# Editing a minibinder against a DUF2299 protein

A phenylalanine stands out from a strand of the target, a DUF2299 domain-containing protein from Sulfolobaceae, its ring flanked by polar side chains. The starting binder, 91 residues long, lays its first helix across this surface while its N-terminal loop reaches toward a target helix. All structures and binding effects described here are inferred by computation, not observed.

Target sequence: MDSDIVDLFKELGMKVEKGKGEGLYFHVTVSPPVGNAPAVSIIRPNANSKYYIVTMLIELDISRVTSEKIKRVLIELAKMNVEAFMNPPDKPNLIQIAKLLYSEGLTKNEVINAVTLVKNAGFLAYNLIYD

Starting binder: SPRRMRGFGESDDDSEEDDAWALLNIFALELKANAKKPDDVKEVLEQIRDLSKKSPAFKKILKNISESIMEFLRKNVPPETIAELFRIRDQ

Here is the predicted structure of the unmutated complex.
Amino acid sequence: MDSDIVDLFKELGMKVEKGKGEGLYFHVTVSPPVGNAPAVSIIRPNANSKYYIVTMLIELDISRVTSEKIKRVLIELAKMNVEAFMNPPDKPNLIQIAKLLYSEGLTKNEVINAVTLVKNAGFLAYNLIYD
Amino acid sequence: SPRRMRGFGESDDDSEEDDAWALLNIFALELKANAKKPDDVKEVLEQIRDLSKKSPAFKKILKNISESIMEFLRKNVPPETIAELFRIRDQ
């Protein structure tokens, strides 16, 4: 399944790069082939894991972050059925967005949809912070 | 800017703490996903243990588990798994 994911995004014309995450069994990052558009990572933490984690990070400008904006971001991301983490919790400078995919019976369309969902959630969060 | 939205592991050296937080979040998701599968939970906990021995940044973040990750774990993960995670943290 890991190689099928790599082949899928290559067939779609995306850039697929091996990630540098320490200790991760399968880690790739998918992005458009040109430009500086955002990337999404697909991770299977260990060889026996039955889940893929589709994830991206949003680096926050602390000067633009307010408790109201953080609350709004978390509410809107929850509506999208994605997991969201804010780190560190007292003055967050990072949002992590993630979606779990069960690997047994996983289809190509489900993988594509998860990458698109995480990317769209990232754009929503970014726009809410920097609007 | 699009460069503020990135994949995991794309940061430069001054983002090592951020990547350690992101990695802990990944393992928290893994613990949730396998919460009812003891053998699979044990595998995740062993991976956390191994990484805490290899990565000072990850070990530091693990020692300082934030309230938000604790809230996530309490909602989604059995108490006995959280207790084992703390045993790993304290080693």
């Amino acid at each position: 399944m890991d190689s099928d994911i790599v082949d899928l995004f290559k067939e779609l014309g995306m850039k697929v790069e091996k990630g540098k995450g320490e200790g991760l069994y399968f880690h790739v990052t998918v992005s458009p082939p040109v430009g500086n558009a955002p990337a999404v990572s697909i991770i299977r933490p260990n060889a026996n894991s039955k889940y893929y984690i589709v994830t991206m990070l949003i680096e926050l400008d602390i000067s633009r972050v307010t408790s109201e904006k953080i609350k709004r971001v978390l509410i809107e991301l929850a509506k999208m059925n994605v997991e969201a983490f804010m780190n560190p919790p007292d003055k967050p400078n990072l949002i992590q967005i993630a979606k779990l995919l069960y690997s047994e019976g996983l289809t190509k369309n489900e993988v594509i949809n998860a990458v698109t969902l995480v990317k769209n959630a990232g754009f929503l969060a970014y726009n809410l912070i920097y609007d | 800017s699009p460069r503020r939205m990135r994949g995991f592991g794309e940061s430069d050296d001054d983002s090592e703490e951020d990547d350690a937080w992101a990695l802990l979040n990944i393992f928290a998701l893994e613990l949730k996903a396998n919460a009812k599968k003891p053998d699979d939970v044990k595998e995740v906990l062993e991976q956390i243990r191994d990484l805490s021995k290899k990565s000072p940044a990850f070990k530091k973040i693990l020692k300082n588990i934030s309230e938000s990750i604790m809230e996530f774990l309490r909602k989604n993960v059995p108490p006995e798994t959280i207790a084992e995670l703390f045993r790993i943290r304290d080693q």

Each candidate edits the working design, meaning the best binder so far.

## G7M

G7M reduces predicted binding. The loop glycine only grazes the target, whereas methionine rests against target T29 and A39. Next door, however, binder F8 loses its backbone hydrogen bonds to target H27 and S41, suggesting that the added bulk displaces the loop.

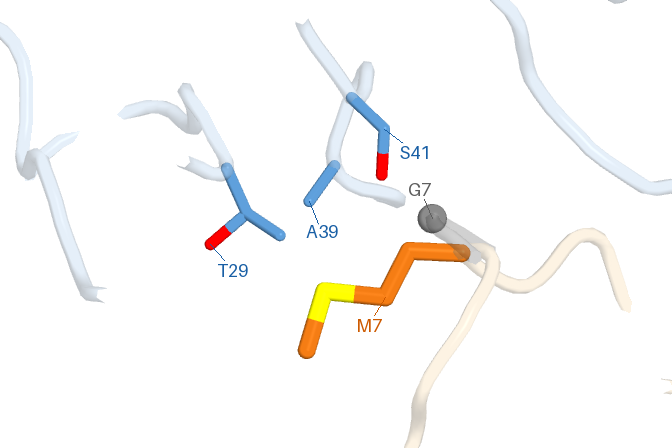
G7M beside target T29, A39 and S41, with the old side chain gray, the new one orange and target residues blue. The close-ups each come from a single predicted structure, whose polar contacts are dashed; the discussion ignores those that don't recur across predictions.

## D18E, E43S and F72I

With D18E, E43S and F72I, predicted binding is essentially unchanged. Binder E18 keeps target L94 but approaches the like charge of E59. Serine gives up target N46 while still bonding to N48, and isoleucine inherits the contact with target F85. The starting design stays.

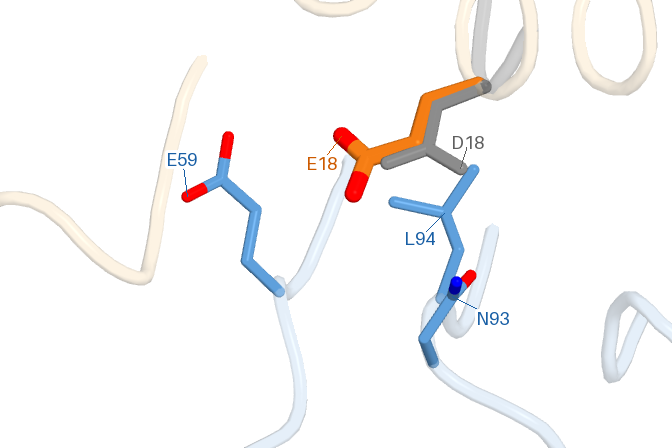
D18E with target E59, N93 and L94.

## L29F

L29F comes out behind in the prediction. The ring keeps this first-helix leucine's partners, target I53, E83, F85 and L100, and adds A98. Far away, binder R4 loses target Y130, so accommodating the ring may shift the binder.

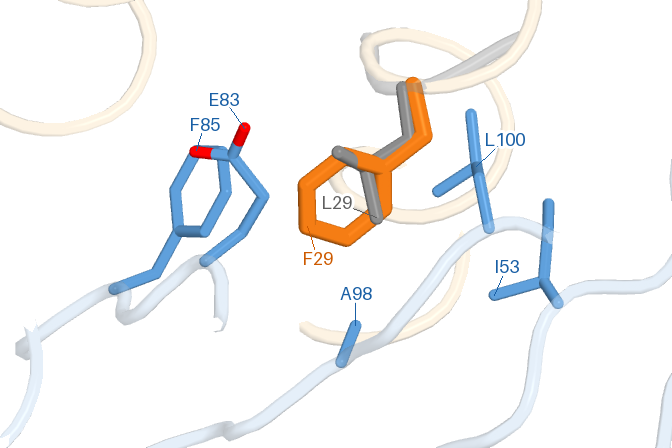
L29F among target I53, E83, F85, A98 and L100.

## M5T, D19F, A33F and E43Y

Together, M5T, D19F, A33F and E43Y reduce predicted binding. Binder M5 fills a hydrophobic pocket of target P38, M56, I58, G122, F123 and Y126; threonine reaches only M56 and I58. Binder positions 33 and 43 lose hydrogen bonds to target Y51 and N48, respectively. Any of these losses could outweigh binder F19's new contact with target G21.

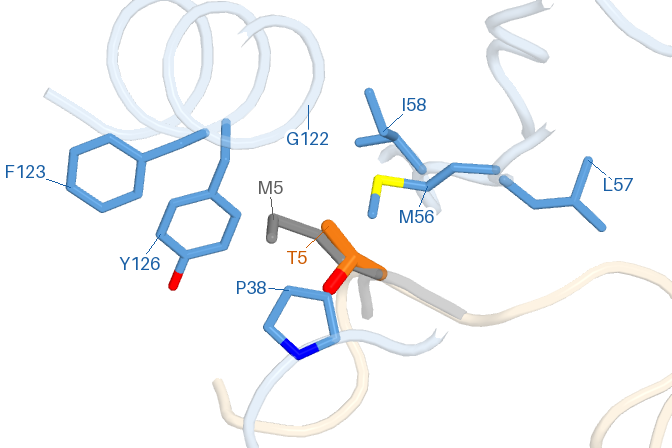
M5T with target P38, M56, I58, F123 and Y126.

## P2L, K32E, A33V and S55E

The candidate carrying P2L, K32E, A33V and S55E falls behind in the prediction. Reversing binder K32's charge removes its salt bridge to target E83, and valine loses the backbone hydrogen bond to target Y51, both plausible costs. Leucine trades target N36 for Y130, while binder E55 finds no lasting partner.

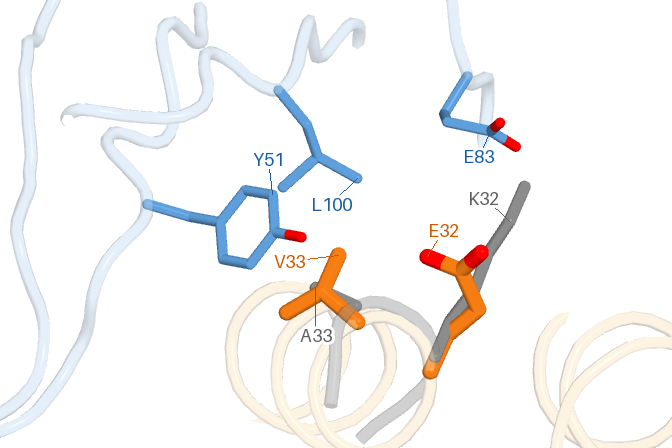
A33V and K32E near target Y51, E83 and L100.

## A33G

A33G improves predicted binding and enters the working design. Glycine surrenders alanine's packing against target Y51 and L100 but keeps the backbone hydrogen bond to Y51, and binder N34 now meets that ring. Removing the methyl may let the end of the first helix settle more comfortably.

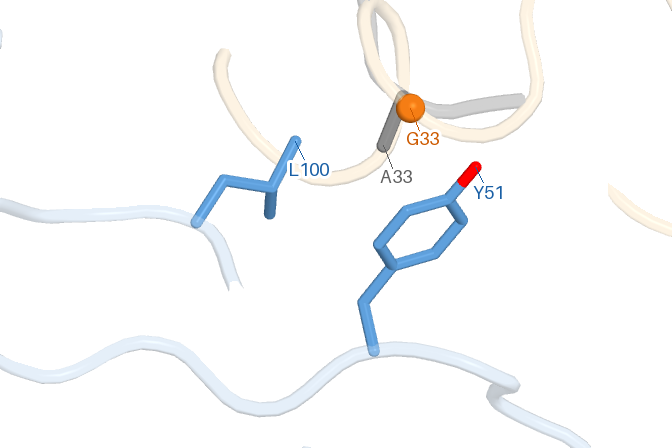
A33G beside target Y51 and L100.

## M5I

Predicted binding is reduced by M5I. Isoleucine retains target P38, M56, F123 and Y126 but loses I58 and G122. Hydrophobicity alone seems insufficient: the pocket probably suits methionine's longer, unbranched chain.

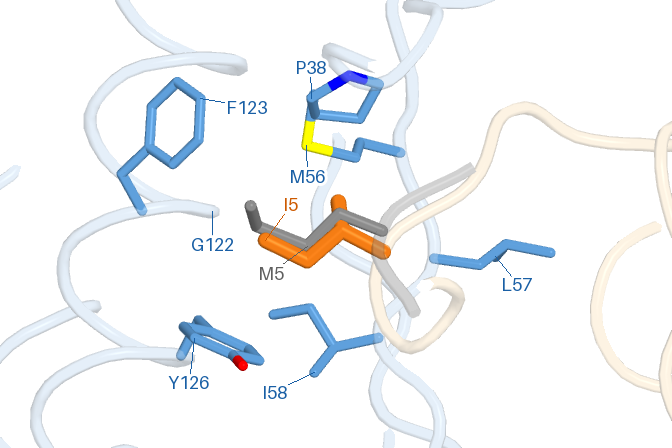
M5I among target P38, M56, I58, G122, F123 and Y126.

## S66Q

S66Q comes out far behind in the prediction. The loop serine sits against target P89, whereas glutamine holds no steady contact. Binder I26, N34 and Q47 also lose packing, hinting at a broader rearrangement, though the local change hardly explains so large a drop.

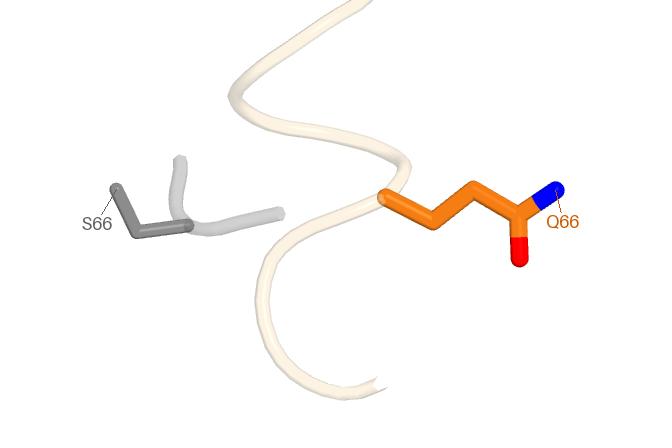
S66Q, with the old binder laid onto the new pose and no target residue close enough to draw.

## S1G, M5E and N25Q

Combining S1G, M5E and N25Q reduces predicted binding. Glutamate keeps only target P38 and I58 in the methionine pocket, where burying a charge is probably costly. The other edits may contribute, since binder positions 1 and 25 lose hydrogen bonds to target Y126 and N87, respectively.

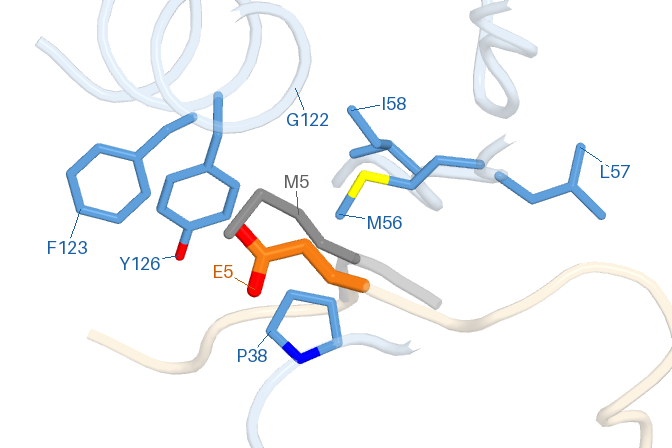
M5E with target P38, M56, I58, F123 and Y126.

## K37Q

K37Q leaves predicted binding about the same and is not kept. The loop lysine merely brushes target K50 and Y102, and glutamine brushes K50, so little appears to be at stake.

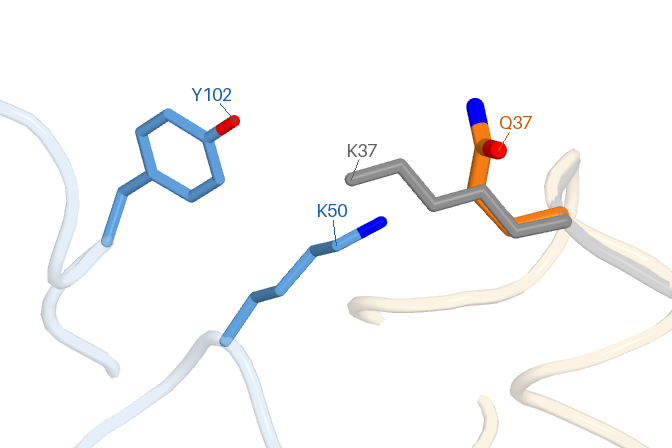
K37Q near target K50 and Y102.

## E10A, A22N, N25Q and F27H

With E10A, A22N, N25Q and F27H, predicted binding is sharply reduced. Binder N22 gains a hydrogen bond to target N87 but loses the backbone bond to Q96, while binder Q25 exchanges target N87 for the M86 backbone. The other edited residues scarcely reach the target. Crowding beneath the first helix is one possible cause.

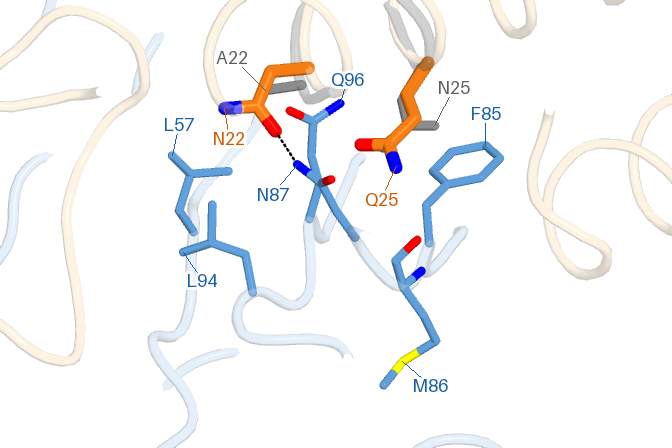
N25Q and A22N with target L57, F85, M86, N87 and Q96.

## N25I

Predicted binding is effectively unchanged by N25I, so the working design keeps asparagine. Isoleucine gives up hydrogen bonds to target N87 and Q96 but lies against F85 and Q96. Packing can apparently substitute for polar contacts here.

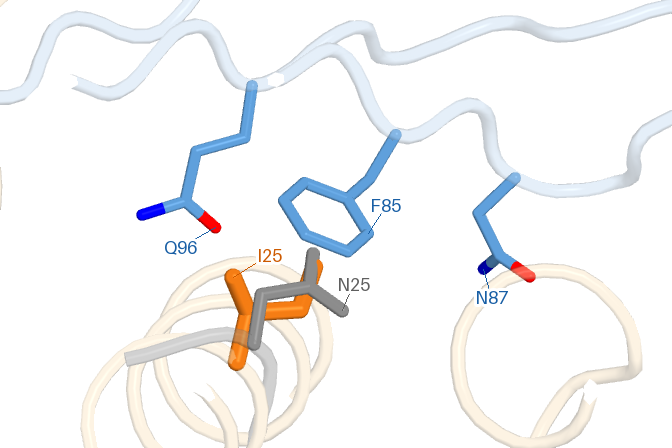
N25I beside target F85, N87 and Q96.

## F8Y, E43K and F72W

F8Y, E43K and F72W come out ahead in the prediction, and all are carried forward. Tyrosine preserves the loop's contacts with target L24, H27, S41 and I43. Lysine touches target N48 but loses the hydrogen bond and the N46 contact. In the fourth helix, tryptophan still covers target E83 and F85 and adds a hydrogen bond to E83, which phenylalanine cannot donate. That is an attractive explanation, but no candidate isolates it.

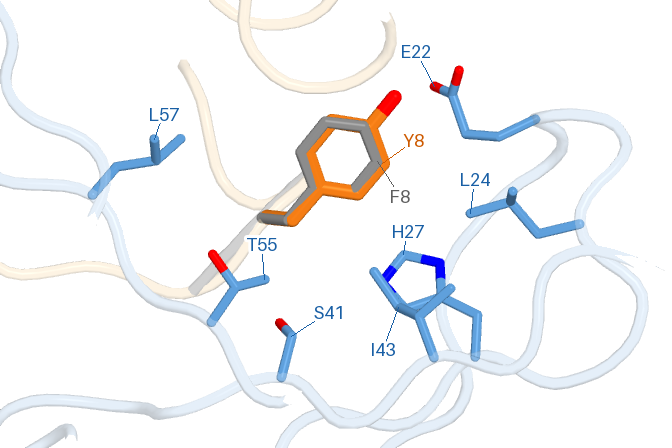
F8Y among target L24, H27, S41 and I43.

## I26A, E30D and N34Y

I26A, E30D and N34Y greatly reduce predicted binding. Alanine loses isoleucine's packing against target I43 and I53, and the shorter aspartate also lets go of I53 while keeping P45 and S49. Tyrosine adds hydrogen bonds to the target backbone at N48 and K50, apparently too little to repay uncovering the hydrophobic patch.

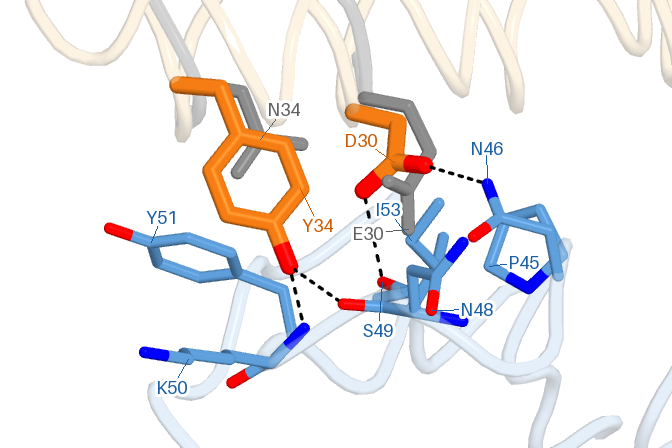
E30D and N34Y with target P45, N48, S49, K50, Y51 and I53.

## E10D, A22D, K37R and S68K

The prediction puts E10D, A22D, K37R and S68K far behind. Binder D10 loosens its contact with target T29, yet arginine gains hydrogen bonds to target Y51 and Y102, lysine to the target P89 backbone, and binder D22 to target N87. The contacts do not explain the result, although a carboxylate against target L57 could be expensive to desolvate.

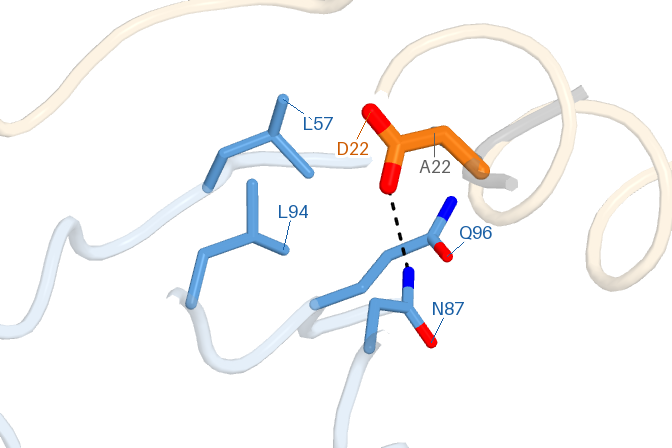
A22D beside target L57, N87, L94 and Q96.

## D18H, D19E, W21F and I61Q

D18H, D19E, W21F and I61Q improve predicted binding and join the working design. Histidine replaces an acid near target E59 and hydrogen-bonds to E59 and N93. Phenylalanine keeps tryptophan's contacts with target F85, M86, N87 and L94, dropping Q96. Binder E19 and Q61 make little or no contact. Relief of charge repulsion may drive the gain, though the edits cannot be separated.

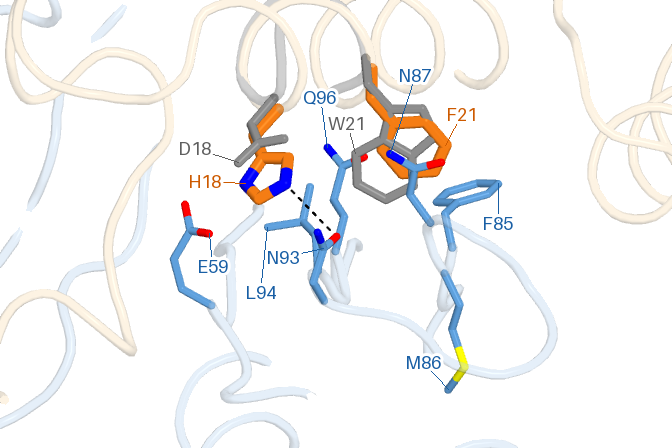
W21F and D18H with target E59, F85, M86, N87, N93 and L94.

## F21P, A22E, K43Q and S68L

Predicted binding is much reduced by F21P, A22E, K43Q and S68L. Proline abandons the ring's packing around target F85 and may distort the first helix, while glutamate brings charge against target L57 and L94. Glutamine meets target N48, and leucine stays on target P89.

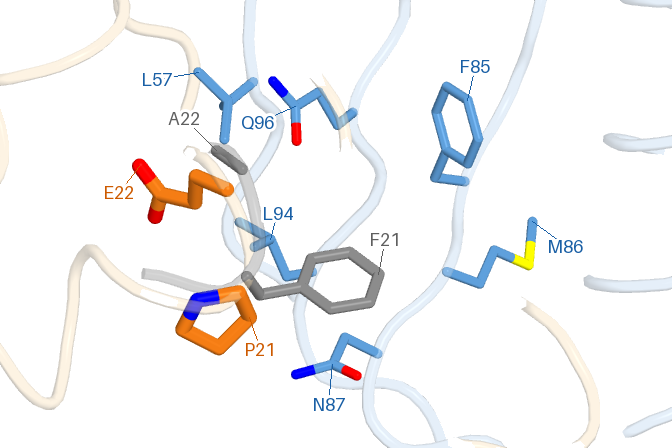
F21P and A22E near target L57, F85, N87, L94 and Q96.

## F21L

On its own, F21L comes out behind in the prediction. Leucine holds target N87 and L94 but loses F85 and M86, suggesting that this patch needs the breadth of a ring.

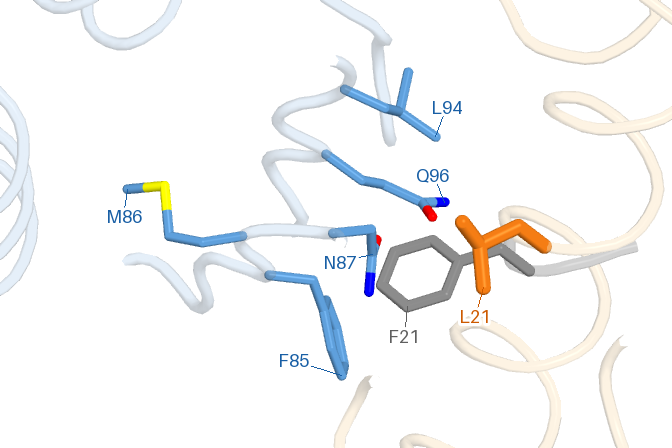
F21L with target F85, M86, N87 and L94.

## R4D, G7S, F21Y and A22L

R4D, G7S, F21Y and A22L strongly reduce predicted binding. Aspartate keeps the backbone pairing with target E59 but loses arginine's hydrogen bond to Y130. Tyrosine bonds to the target M86 backbone while forfeiting packing against F85, M86 and L94. Serine adds contacts around target A39, and leucine spreads onto target L94 but loses the backbone bond to Q96. No single edit can be blamed.

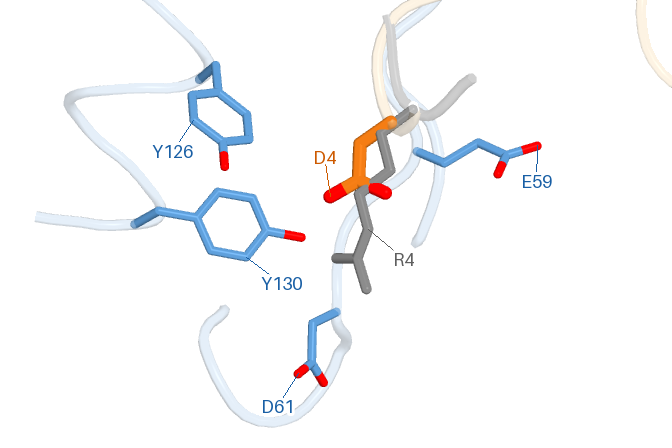
R4D near target E59, D61, Y126 and Y130.

## The design with F8Y, D18H, D19E, W21F, A33G, E43K, I61Q and F72W

This working design is the best overall. It comes out far ahead of the start in the prediction, with a confidently modelled interface.

Final binder: SPRRMRGYGESDDDSEEHEAFALLNIFALELKGNAKKPDDVKKVLEQIRDLSKKSPAFKKQLKNISESIMEWLRKNVPPETIAELFRIRDQ

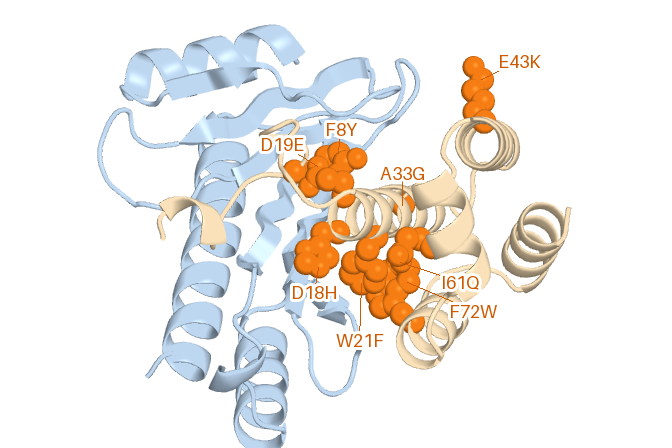
The final complex, with the target pale blue, the binder pale orange and side chains that differ from the start as orange spheres.

In the binder's N-terminal loop, the predictions favor a backbone that pairs with target L57 and E59, and methionine at position 5 rather than a shorter, branched or charged residue. The best design also keeps glycine at 7 and an aromatic ring at 8.

Along the first helix, they favor phenylalanine at 21 over target F85 and L94, aliphatic residues at 26 and 29 over target I53, and glycine at 33 beside target Y51. With less certainty, because these edits come in groups, they favor complementing the target's acids: binder H18 for target E59, and binder K32 and W72 for target E83.

The predictions argue against glutamine in place of binder S66, extra bulk at 29, and leucine at 21. Alanine is the safer choice at 22, since every candidate enlarging it falls far behind, though always alongside other edits. Added hydrogen bonds at the rim do not guarantee better predicted binding, so preserving the hydrophobic fit comes first.